# Fitting an antibody to a Fusarium HNH endonuclease

This site on an HNH endonuclease from Fusarium mixes exposed strand backbone, charged side chains and hydrophobic patches. An antibody Fv must cover the nonpolar surface while offering partners to the polar groups it shields from water. Everything said here about binding, whether a structure or an outcome, is computed rather than measured.

Target sequence: MSKTPQAYSWEHKIPRGLVKDGVILHNALSEIYDSGNFAYEEVGANIVLTAFLEEPKDFLAQLVKKNAIKSPEPEKKE

Starting Fv: VH: EVQLVESGGGLVQPGGSLRLSCAASGFSILFATMHWVRQAPGKGLEWVAGIEIVDGATYYADSVKGRFTISADTSKNTAYLQMNSLRAEDTAVYYCARGPSSYRSFFTYWGQGTLVTVSS VL: DIQMTQSPSSLSASVGDRVTITCRASQDINFFLAWYQQKPGKAPKLLISWANRLQSGVPSRFSGSGSGTDFTLTISSLQPEDFATYYCQQYDSYPLTFGQGTKVEIK

Structure prediction before any mutation:
Amino acid sequence: MSKTPQAYSWEHKIPRGLVKDGVILHNALSEIYDSGNFAYEEVGANIVLTAFLEEPKDFLAQLVKKNAIKSPEPEKKE
Amino acid sequence: EVQLVESGGGLVQPGGSLRLSCAASGFSILFATMHWVRQAPGKGLEWVAGIEIVDGATYYADSVKGRFTISADTSKNTAYLQMNSLRAEDTAVYYCARGPSSYRSFFTYWGQGTLVTVSS
Amino acid sequence: DIQMTQSPSSLSASVGDRVTITCRASQDINFFLAWYQQKPGKAPKLLISWANRLQSGVPSRFSGSGSGTDFTLTISSLQPEDFATYYCQQYDSYPLTFGQGTKVEIK
């Protein structure tokens, strides 16, 4: 098995413009991953999140639900 | 473009005080940890202090606990290091550095450094 | 506190050589290890984070490996601009600590 740069972590990009509040975002990430299982920083137009847990795969939806970010797309079924 | 600009270094006598500033631009320090890392002439790197801006948590190397205080002012996007009871061994170039918001932090961006000389 | 020990303290190499630098932690730090390059009179530059993640803009001849206590920085084919001092840094826990540095000089 080749060593991959991300075998221990998962990188996610959150558009900076979707962030409603930085403190709410931090608290939401702490609830999702626990403190010590993530890191984030602003890179260009994004908040780049490094998580040390693969779950949840729907973390963006959870951030919207926790009022940390705006919905990435309009709310429509189908 | 991310920039960190340190200021406030200079010559000070032992027992004196000095306040360093790190003005940040191109990002909000709210999404970061801010740190001071020093390097004595001809020596290696030593982490001194760090602050996670979002919750105000601060951390210090044992060599500076009780003498140095790290702080930040988000309205000015600036971090500070108040250095009291300075000693000759505090002589170094002091770098401001930015890391991810995490108590497990490395330093993605660095300033140019400001020299602090503690001498009689 | 977690002590970081680099080896060697210095080395001489020629352009084109494969260079390896090691870093040993005094306790298990998982993969919370970064590597920096520093040239005289300049601030350090981050090369690698999370033990093996190459930072954007860093040439692919640089690579990192290891976990736990033993870590390696490798330069696959040394270039003239790579003559510098290299530091490892653990960030598993505060206080954050650096290795003592490895100076890479031209042979």
């Amino acid at each position: 098995m080749s060593k991959t740069p991300q075998a221990y972590s998962w990188e996610h990009k959150i558009p900076r413009g979707l962030v409603k509040d930085g403190v709410i975002l931090h608290n939401a990430l702490s609830e999702i991953y626990d403190s010590g299982n993530f890191a984030y920083e602003e890179v260009g137009a994004n908040i780049v999140l490094t998580a040390f847990l693969e779950e949840p795969k729907d973390f963006l939806a959870q951030l919207v639900k926790k009022n940390a970010i705006k919905s990435p797309e309009p709310e429509k079924k189908e | 473009e991310v920039q960190l600009v340190e200021s406030g270094g200079g010559l000070v006598q032992p027992g004196g005080s000095l306040r360093l500033s790190c003005a940040a631009s191109g990002f909000s320090i709210l999404f970061a940890t801010m740190h001071w890392v020093r390097q004595a002439p001809g020596k290696g790197l030593e982490w001194v202090a760090g602050i996670e801006i979002v919750d105000g948590a601060t951390y210090y190397a044992d060599s500076v606990k009780g003498r140095f205080t790290i702080s930040a002012d988000t309205s000015k996007n600036t971090a500070y290091l108040q250095m009291n009871s300075l000693r000759a061994e505090d002589t170094a170039v002091y770098y401001c550095a930015r890391g991810p918001s995490s108590y497990r932090s490395f330093f993605t961006y660095w300033g140019q450094g400001t020299l602090v000389t503690v001498s009689s | 506190d977690i002590q970081m020990t680099q080896s060697p303290s210095s080395l001489s190499a020629s352009v084109g050589d494969r260079v390896t630098i090691t870093c040993r932690a005094s306790q298990d730090i998982n993969f919370f290890l970064a590597w920096y390059q520093q040239k005289p009179g300049k601030a350090p530059k981050l090369l690698i984070s999370w033990a093996n993640r190459l930072q954007s803009g860093v040439p692919s001849r640089f690579s990192g490996s290891g976990s736990g206590t033993d870590f390696t920085l490798t330069i696959s084919s040394l270039q003239p601009e790579d003559f510098a001092t290299y530091y490892c840094q653990q960030y598993d826990s505060y206080p954050l600590t650096f290795g003592q540095g490895t100076k890479v000089e031209i042979k």

Residues are numbered sequentially along each chain. Each variant is made from, and compared with, the best design so far, called the parent sequence.

## CDR-H3 along the target strand

The first variant changes heavy-chain S to I at position 102. The serine hydrogen-bonds to the backbone of target F38 and rests against A39. Predicted affinity decreases. Isoleucine contacts both residues but has no hydroxyl, so the added packing probably fails to repay the lost polar interaction.

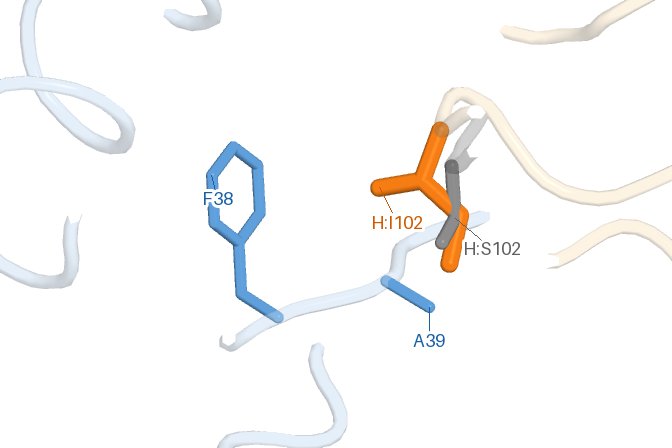
Heavy-chain S to I at position 102, with the old side chain gray, the new one orange, and target F38 and A39 blue. Only one of the repeated predictions is pictured each time, with dashes for its possible hydrogen bonds; the text counts only contacts that most of the models share.

Next comes heavy-chain S to K at position 101. This serine lies against target Y40, making a backbone-to-backbone hydrogen bond and a further hydrogen bond with it. The variant ranks worse. Lysine keeps the backbone pairing and reaches target H26, but loses the other bond and may be too long for this space.

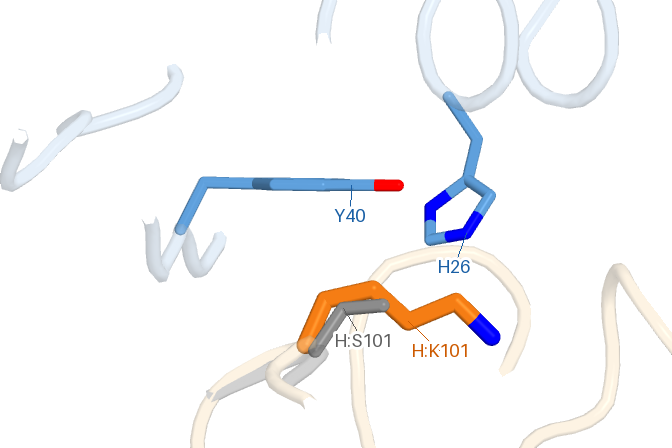
Heavy-chain S to K at position 101, with target H26 and Y40.

A double substitution changes heavy-chain F to S at position 27 and S to P at position 101. The phenylalanine only grazes target E42, while the serine pairs with Y40. Predicted affinity is far lower, and the complex cannot be modelled reliably. Proline lacks a backbone NH and could disrupt the pairing, although either substitution may be responsible.

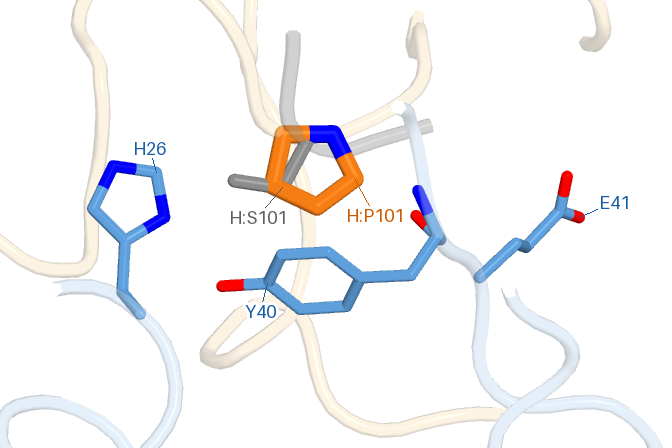
Heavy-chain S to P at position 101, with target H26, Y40 and E41.

## Polar contacts around the site

In CDR-H2, heavy-chain E to L at position 52 replaces a glutamate in marginal contact with target H26. The variant ranks better and becomes the parent sequence. Leucine touches H26 just as lightly, so the contacts do not explain the gain. Removing a poorly paired charge from the interface is one possibility.

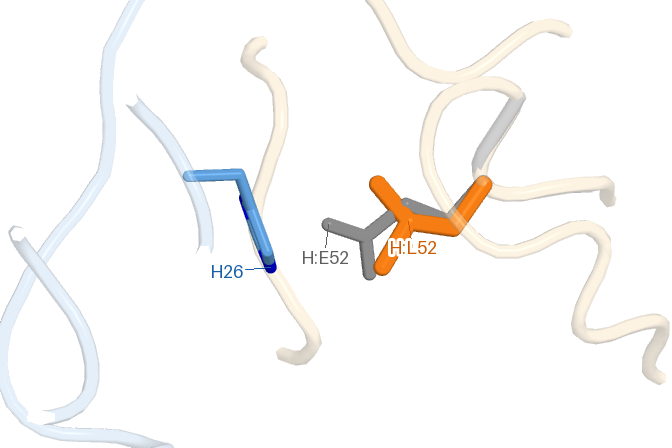
Heavy-chain E to L at position 52, beside target H26.

Light-chain R to K at position 53 alters an arginine that hydrogen-bonds to target S9 and forms a salt bridge with E11. Predicted affinity is essentially unchanged, and the parent sequence keeps arginine. Lysine retains the salt bridge without the S9 bonds, suggesting that those bonds are dispensable.

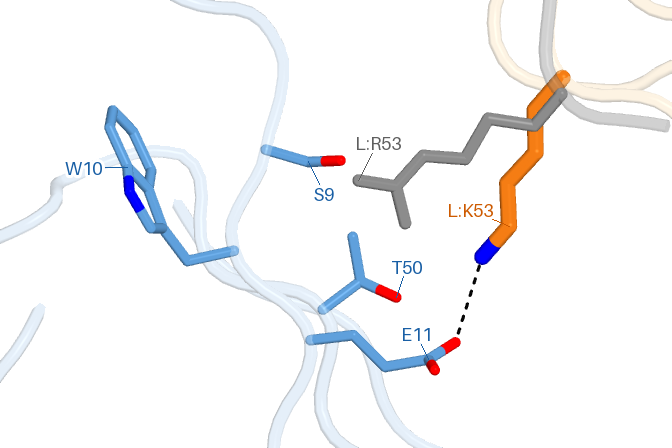
Light-chain R to K at position 53, with target S9, W10, E11 and T50.

Heavy-chain T to I at position 108 removes a hydroxyl that hydrogen-bonds to target E41. The substitution is predicted to be damaging. Isoleucine hardly reaches E41, and other contacts disappear, including that between heavy-chain P100 and E41. The carboxylate probably needs a polar partner here.

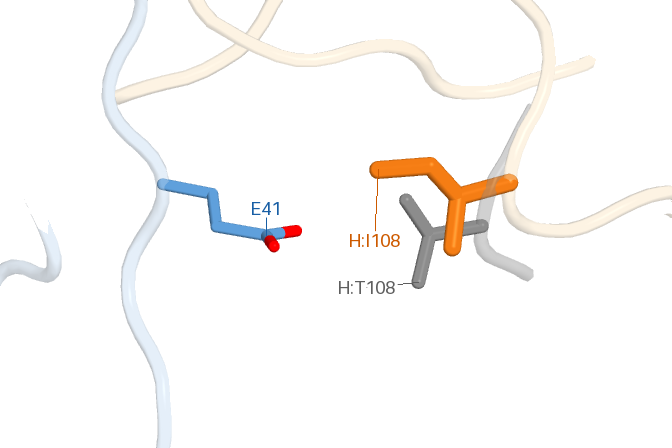
Heavy-chain T to I at position 108, beside target E41.

## Target Y40 and the neighbouring helix

Heavy-chain S to W at position 101 puts a large ring system in place of the serine bonded to target Y40. This variant ranks worse. Tryptophan preserves the backbone pairing and touches target H26, F38 and Y40, but heavy-chain F31 loses target V19 and heavy-chain P100 loses target A39. Its bulk appears to win contacts at its neighbours' expense.

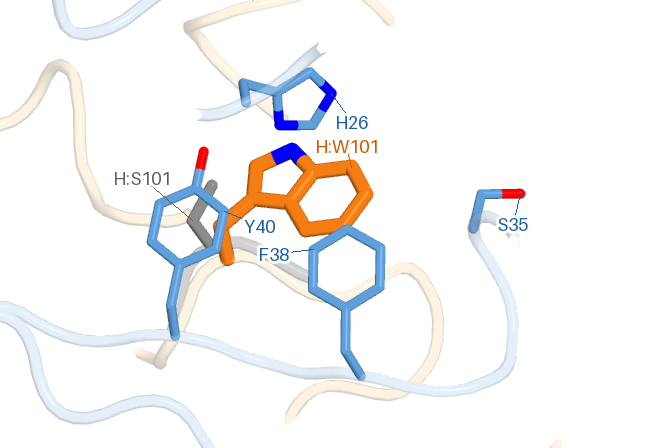
Heavy-chain S to W at position 101, with target H26, S35, F38 and Y40.

In CDR-H1, heavy-chain F to W at position 31 enlarges a side chain nestled among target V19, G22, Y40 and I47. Predicted affinity is lower. Tryptophan keeps those partners and adds L25 and E42, so the contacts alone give no explanation. The larger ring may fit less comfortably.

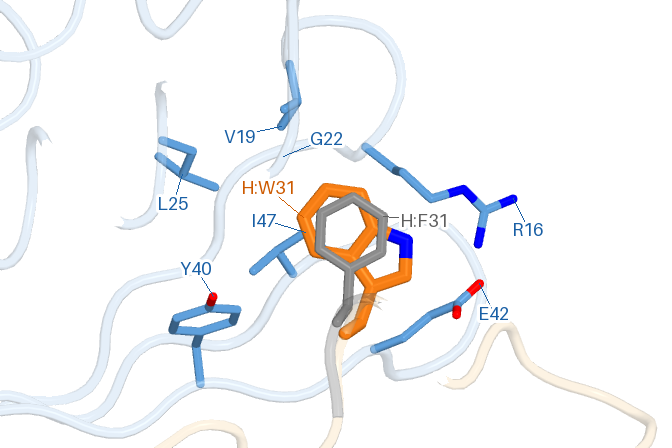
Heavy-chain F to W at position 31, among target V19, G22, L25, Y40, E42 and I47.

Heavy-chain F to V at position 31 shrinks the side chain in that same patch. Predicted affinity decreases sharply. Valine merely brushes target Y40, E41 and E42, and the backbone hydrogen bond from heavy-chain S28 to target E42 is lost. Phenylalanine seems to be an anchor that both fills the patch and positions its loop.

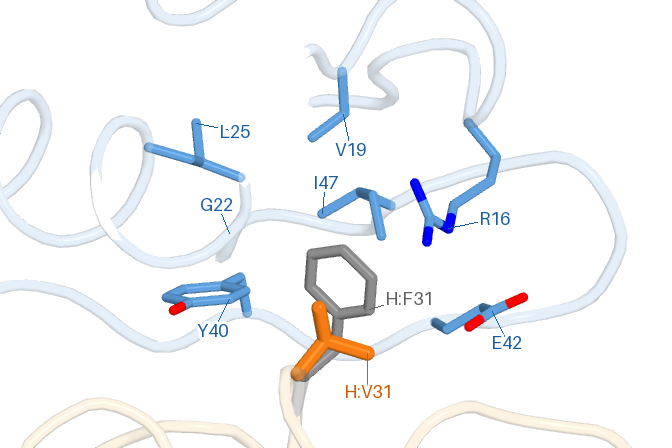
Heavy-chain F to V at position 31, among target V19, G22, Y40, E42 and I47.

Heavy-chain S to I at position 101 exchanges the serine on target Y40 for a branched hydrocarbon. The result ranks worse. Isoleucine keeps the backbone pairing and packing, but several surrounding contacts vanish, including heavy-chain S28 with target E42 and heavy-chain P100 with target A39. Crowding is a plausible cause.

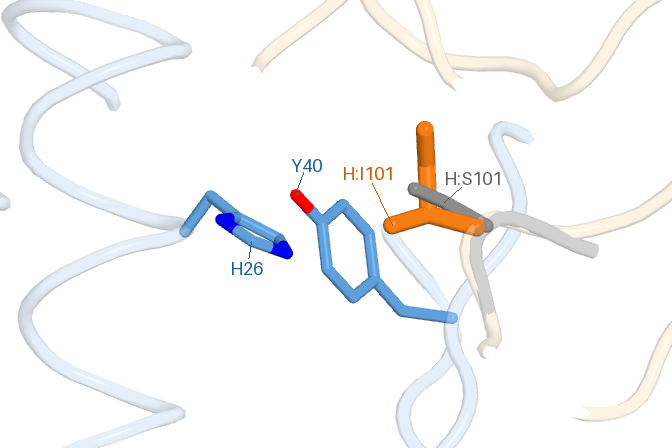
Heavy-chain S to I at position 101, with target H26 and Y40.

Another variant combines heavy-chain S to D at position 28 with S to D at position 101. These serines make backbone hydrogen bonds with target E42 and Y40, respectively. Together the substitutions are predicted to be damaging. Both backbone bonds survive, while D28 adds a salt bridge to target R16 and D101 hydrogen-bonds to target H26 and Y40. Stripping water from the carboxylates may cost more than these bonds return, but neither substitution is tested alone.

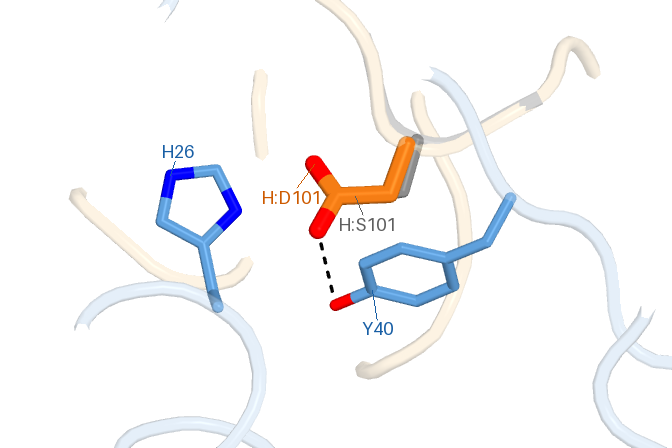
Heavy-chain S to D at position 101, with target H26 and Y40.

With heavy-chain S to V at position 101, a short branched side chain replaces the serine bonded to target Y40. Predicted affinity increases, and valine joins L52 in the heavy chain of the parent sequence. It keeps the backbone pairing and packing on Y40, giving up serine's additional hydrogen bond. Unlike isoleucine, which is only one carbon larger, it spares the contacts of heavy-chain S28 and P100, suggesting room for only a compact hydrophobic group. Heavy-chain F31 loses target Y40 here, as it does with lysine and isoleucine, so that loss alone cannot explain their outcomes.

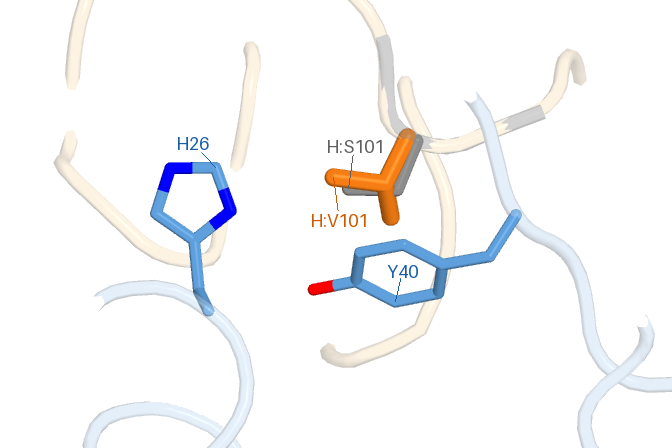
Heavy-chain S to V at position 101, with target H26 and Y40.

## The target's loops

Heavy-chain Y to K at position 103 comes together with light-chain W to L at position 50. The tyrosine lies against target S35, and the tryptophan against target A39 and F52. The pair is predicted to be advantageous, and both substitutions are carried forward. Lysine still touches S35, while leucine keeps F52 and makes a backbone hydrogen bond to target Y8. Light-chain F31 and N52 also engage Y8. The smaller leucine may let this target loop settle closer, though the credit cannot be divided between the substitutions.

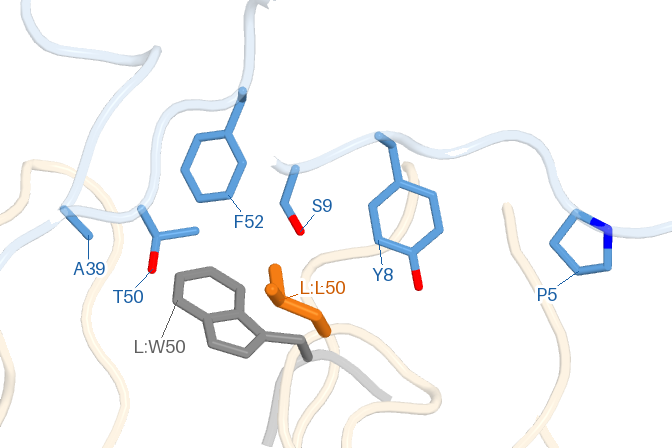
Light-chain W to L at position 50, with target Y8, A39, T50 and F52.

## Around target E41 and E42

Heavy-chain L to N at position 30 is paired with heavy-chain T to R at position 108. The leucine skims target G22 and V23, and the threonine hydrogen-bonds to E41. The variant ranks about the same, so the parent sequence stands. Asparagine finds no lasting partner, arginine forms a salt bridge with E41, and light-chain F31 and N52 lose target Y8. Gains and losses may cancel.

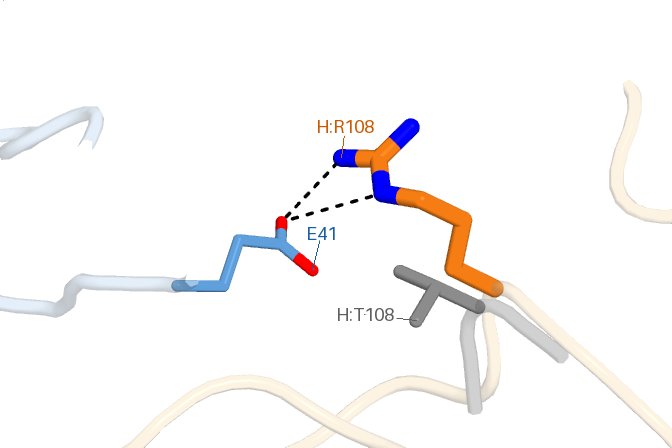
Heavy-chain T to R at position 108, beside target E41.

Heavy-chain S to T at position 28 and T to S at position 108 exchange residues that hydrogen-bond to target E42 and E41, respectively. The pair is predicted to be tolerated, with no clear gain, and is not kept. Both bonds persist, probably because the first involves backbone and the second still has a hydroxyl available.

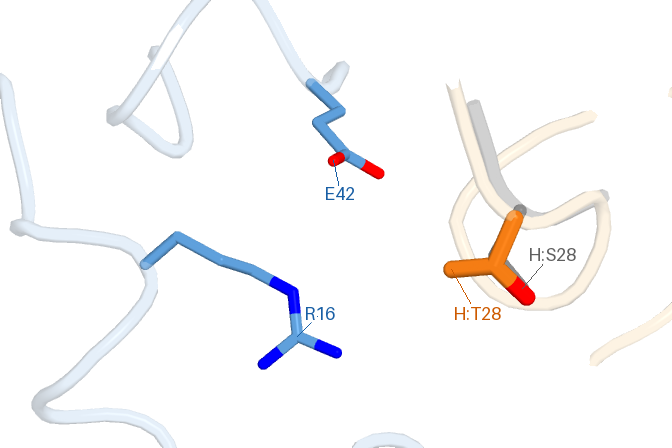
Heavy-chain S to T at position 28, with target R16 and E42.

## The whole interface

The best design carries heavy-chain L52, V101 and K103 with light-chain L50. It ranks far better than the starting Fv, and its interface is predicted with confidence.

Final Fv: VH: EVQLVESGGGLVQPGGSLRLSCAASGFSILFATMHWVRQAPGKGLEWVAGILIVDGATYYADSVKGRFTISADTSKNTAYLQMNSLRAEDTAVYYCARGPVSKRSFFTYWGQGTLVTVSS VL: DIQMTQSPSSLSASVGDRVTITCRASQDINFFLAWYQQKPGKAPKLLISLANRLQSGVPSRFSGSGSGTDFTLTISSLQPEDFATYYCQQYDSYPLTFGQGTKVEIK

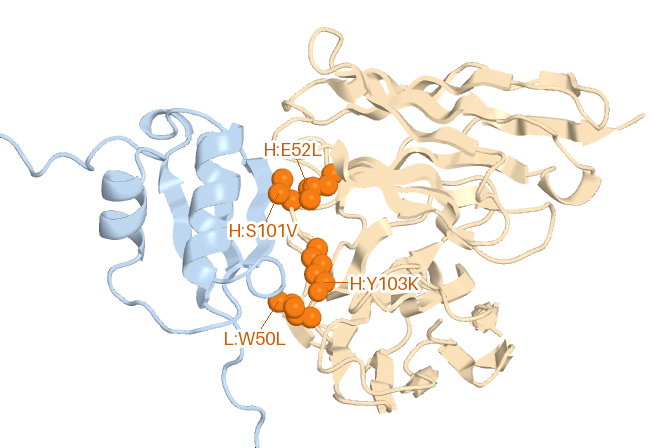
The final complex, with the target pale blue, the binder pale orange, and side chains that differ from the start as orange spheres.

The predictions favor phenylalanine at heavy-chain position 31, against target V19, G22 and I47, and a compact valine at heavy-chain position 101, its backbone paired with target Y40. They prefer serine to isoleucine at heavy-chain position 102. Target E41 is served by heavy-chain R98 and a hydrogen-bond donor at position 108. Leucine is favored over glutamate at heavy-chain position 52, and light-chain L50 is favored in combination with heavy-chain K103. Either arginine or lysine suits light-chain position 53.

In the heavy chain, the predictions argue against shrinking or enlarging F31, placing long or bulky side chains at position 101, and offering target E41 a hydrocarbon at position 108. Proline and aspartate at position 101 are also suspect, though each appears only alongside another substitution. Across this site, a side chain that fits without disturbing its neighbours tends to fare better than one that simply touches more of the target.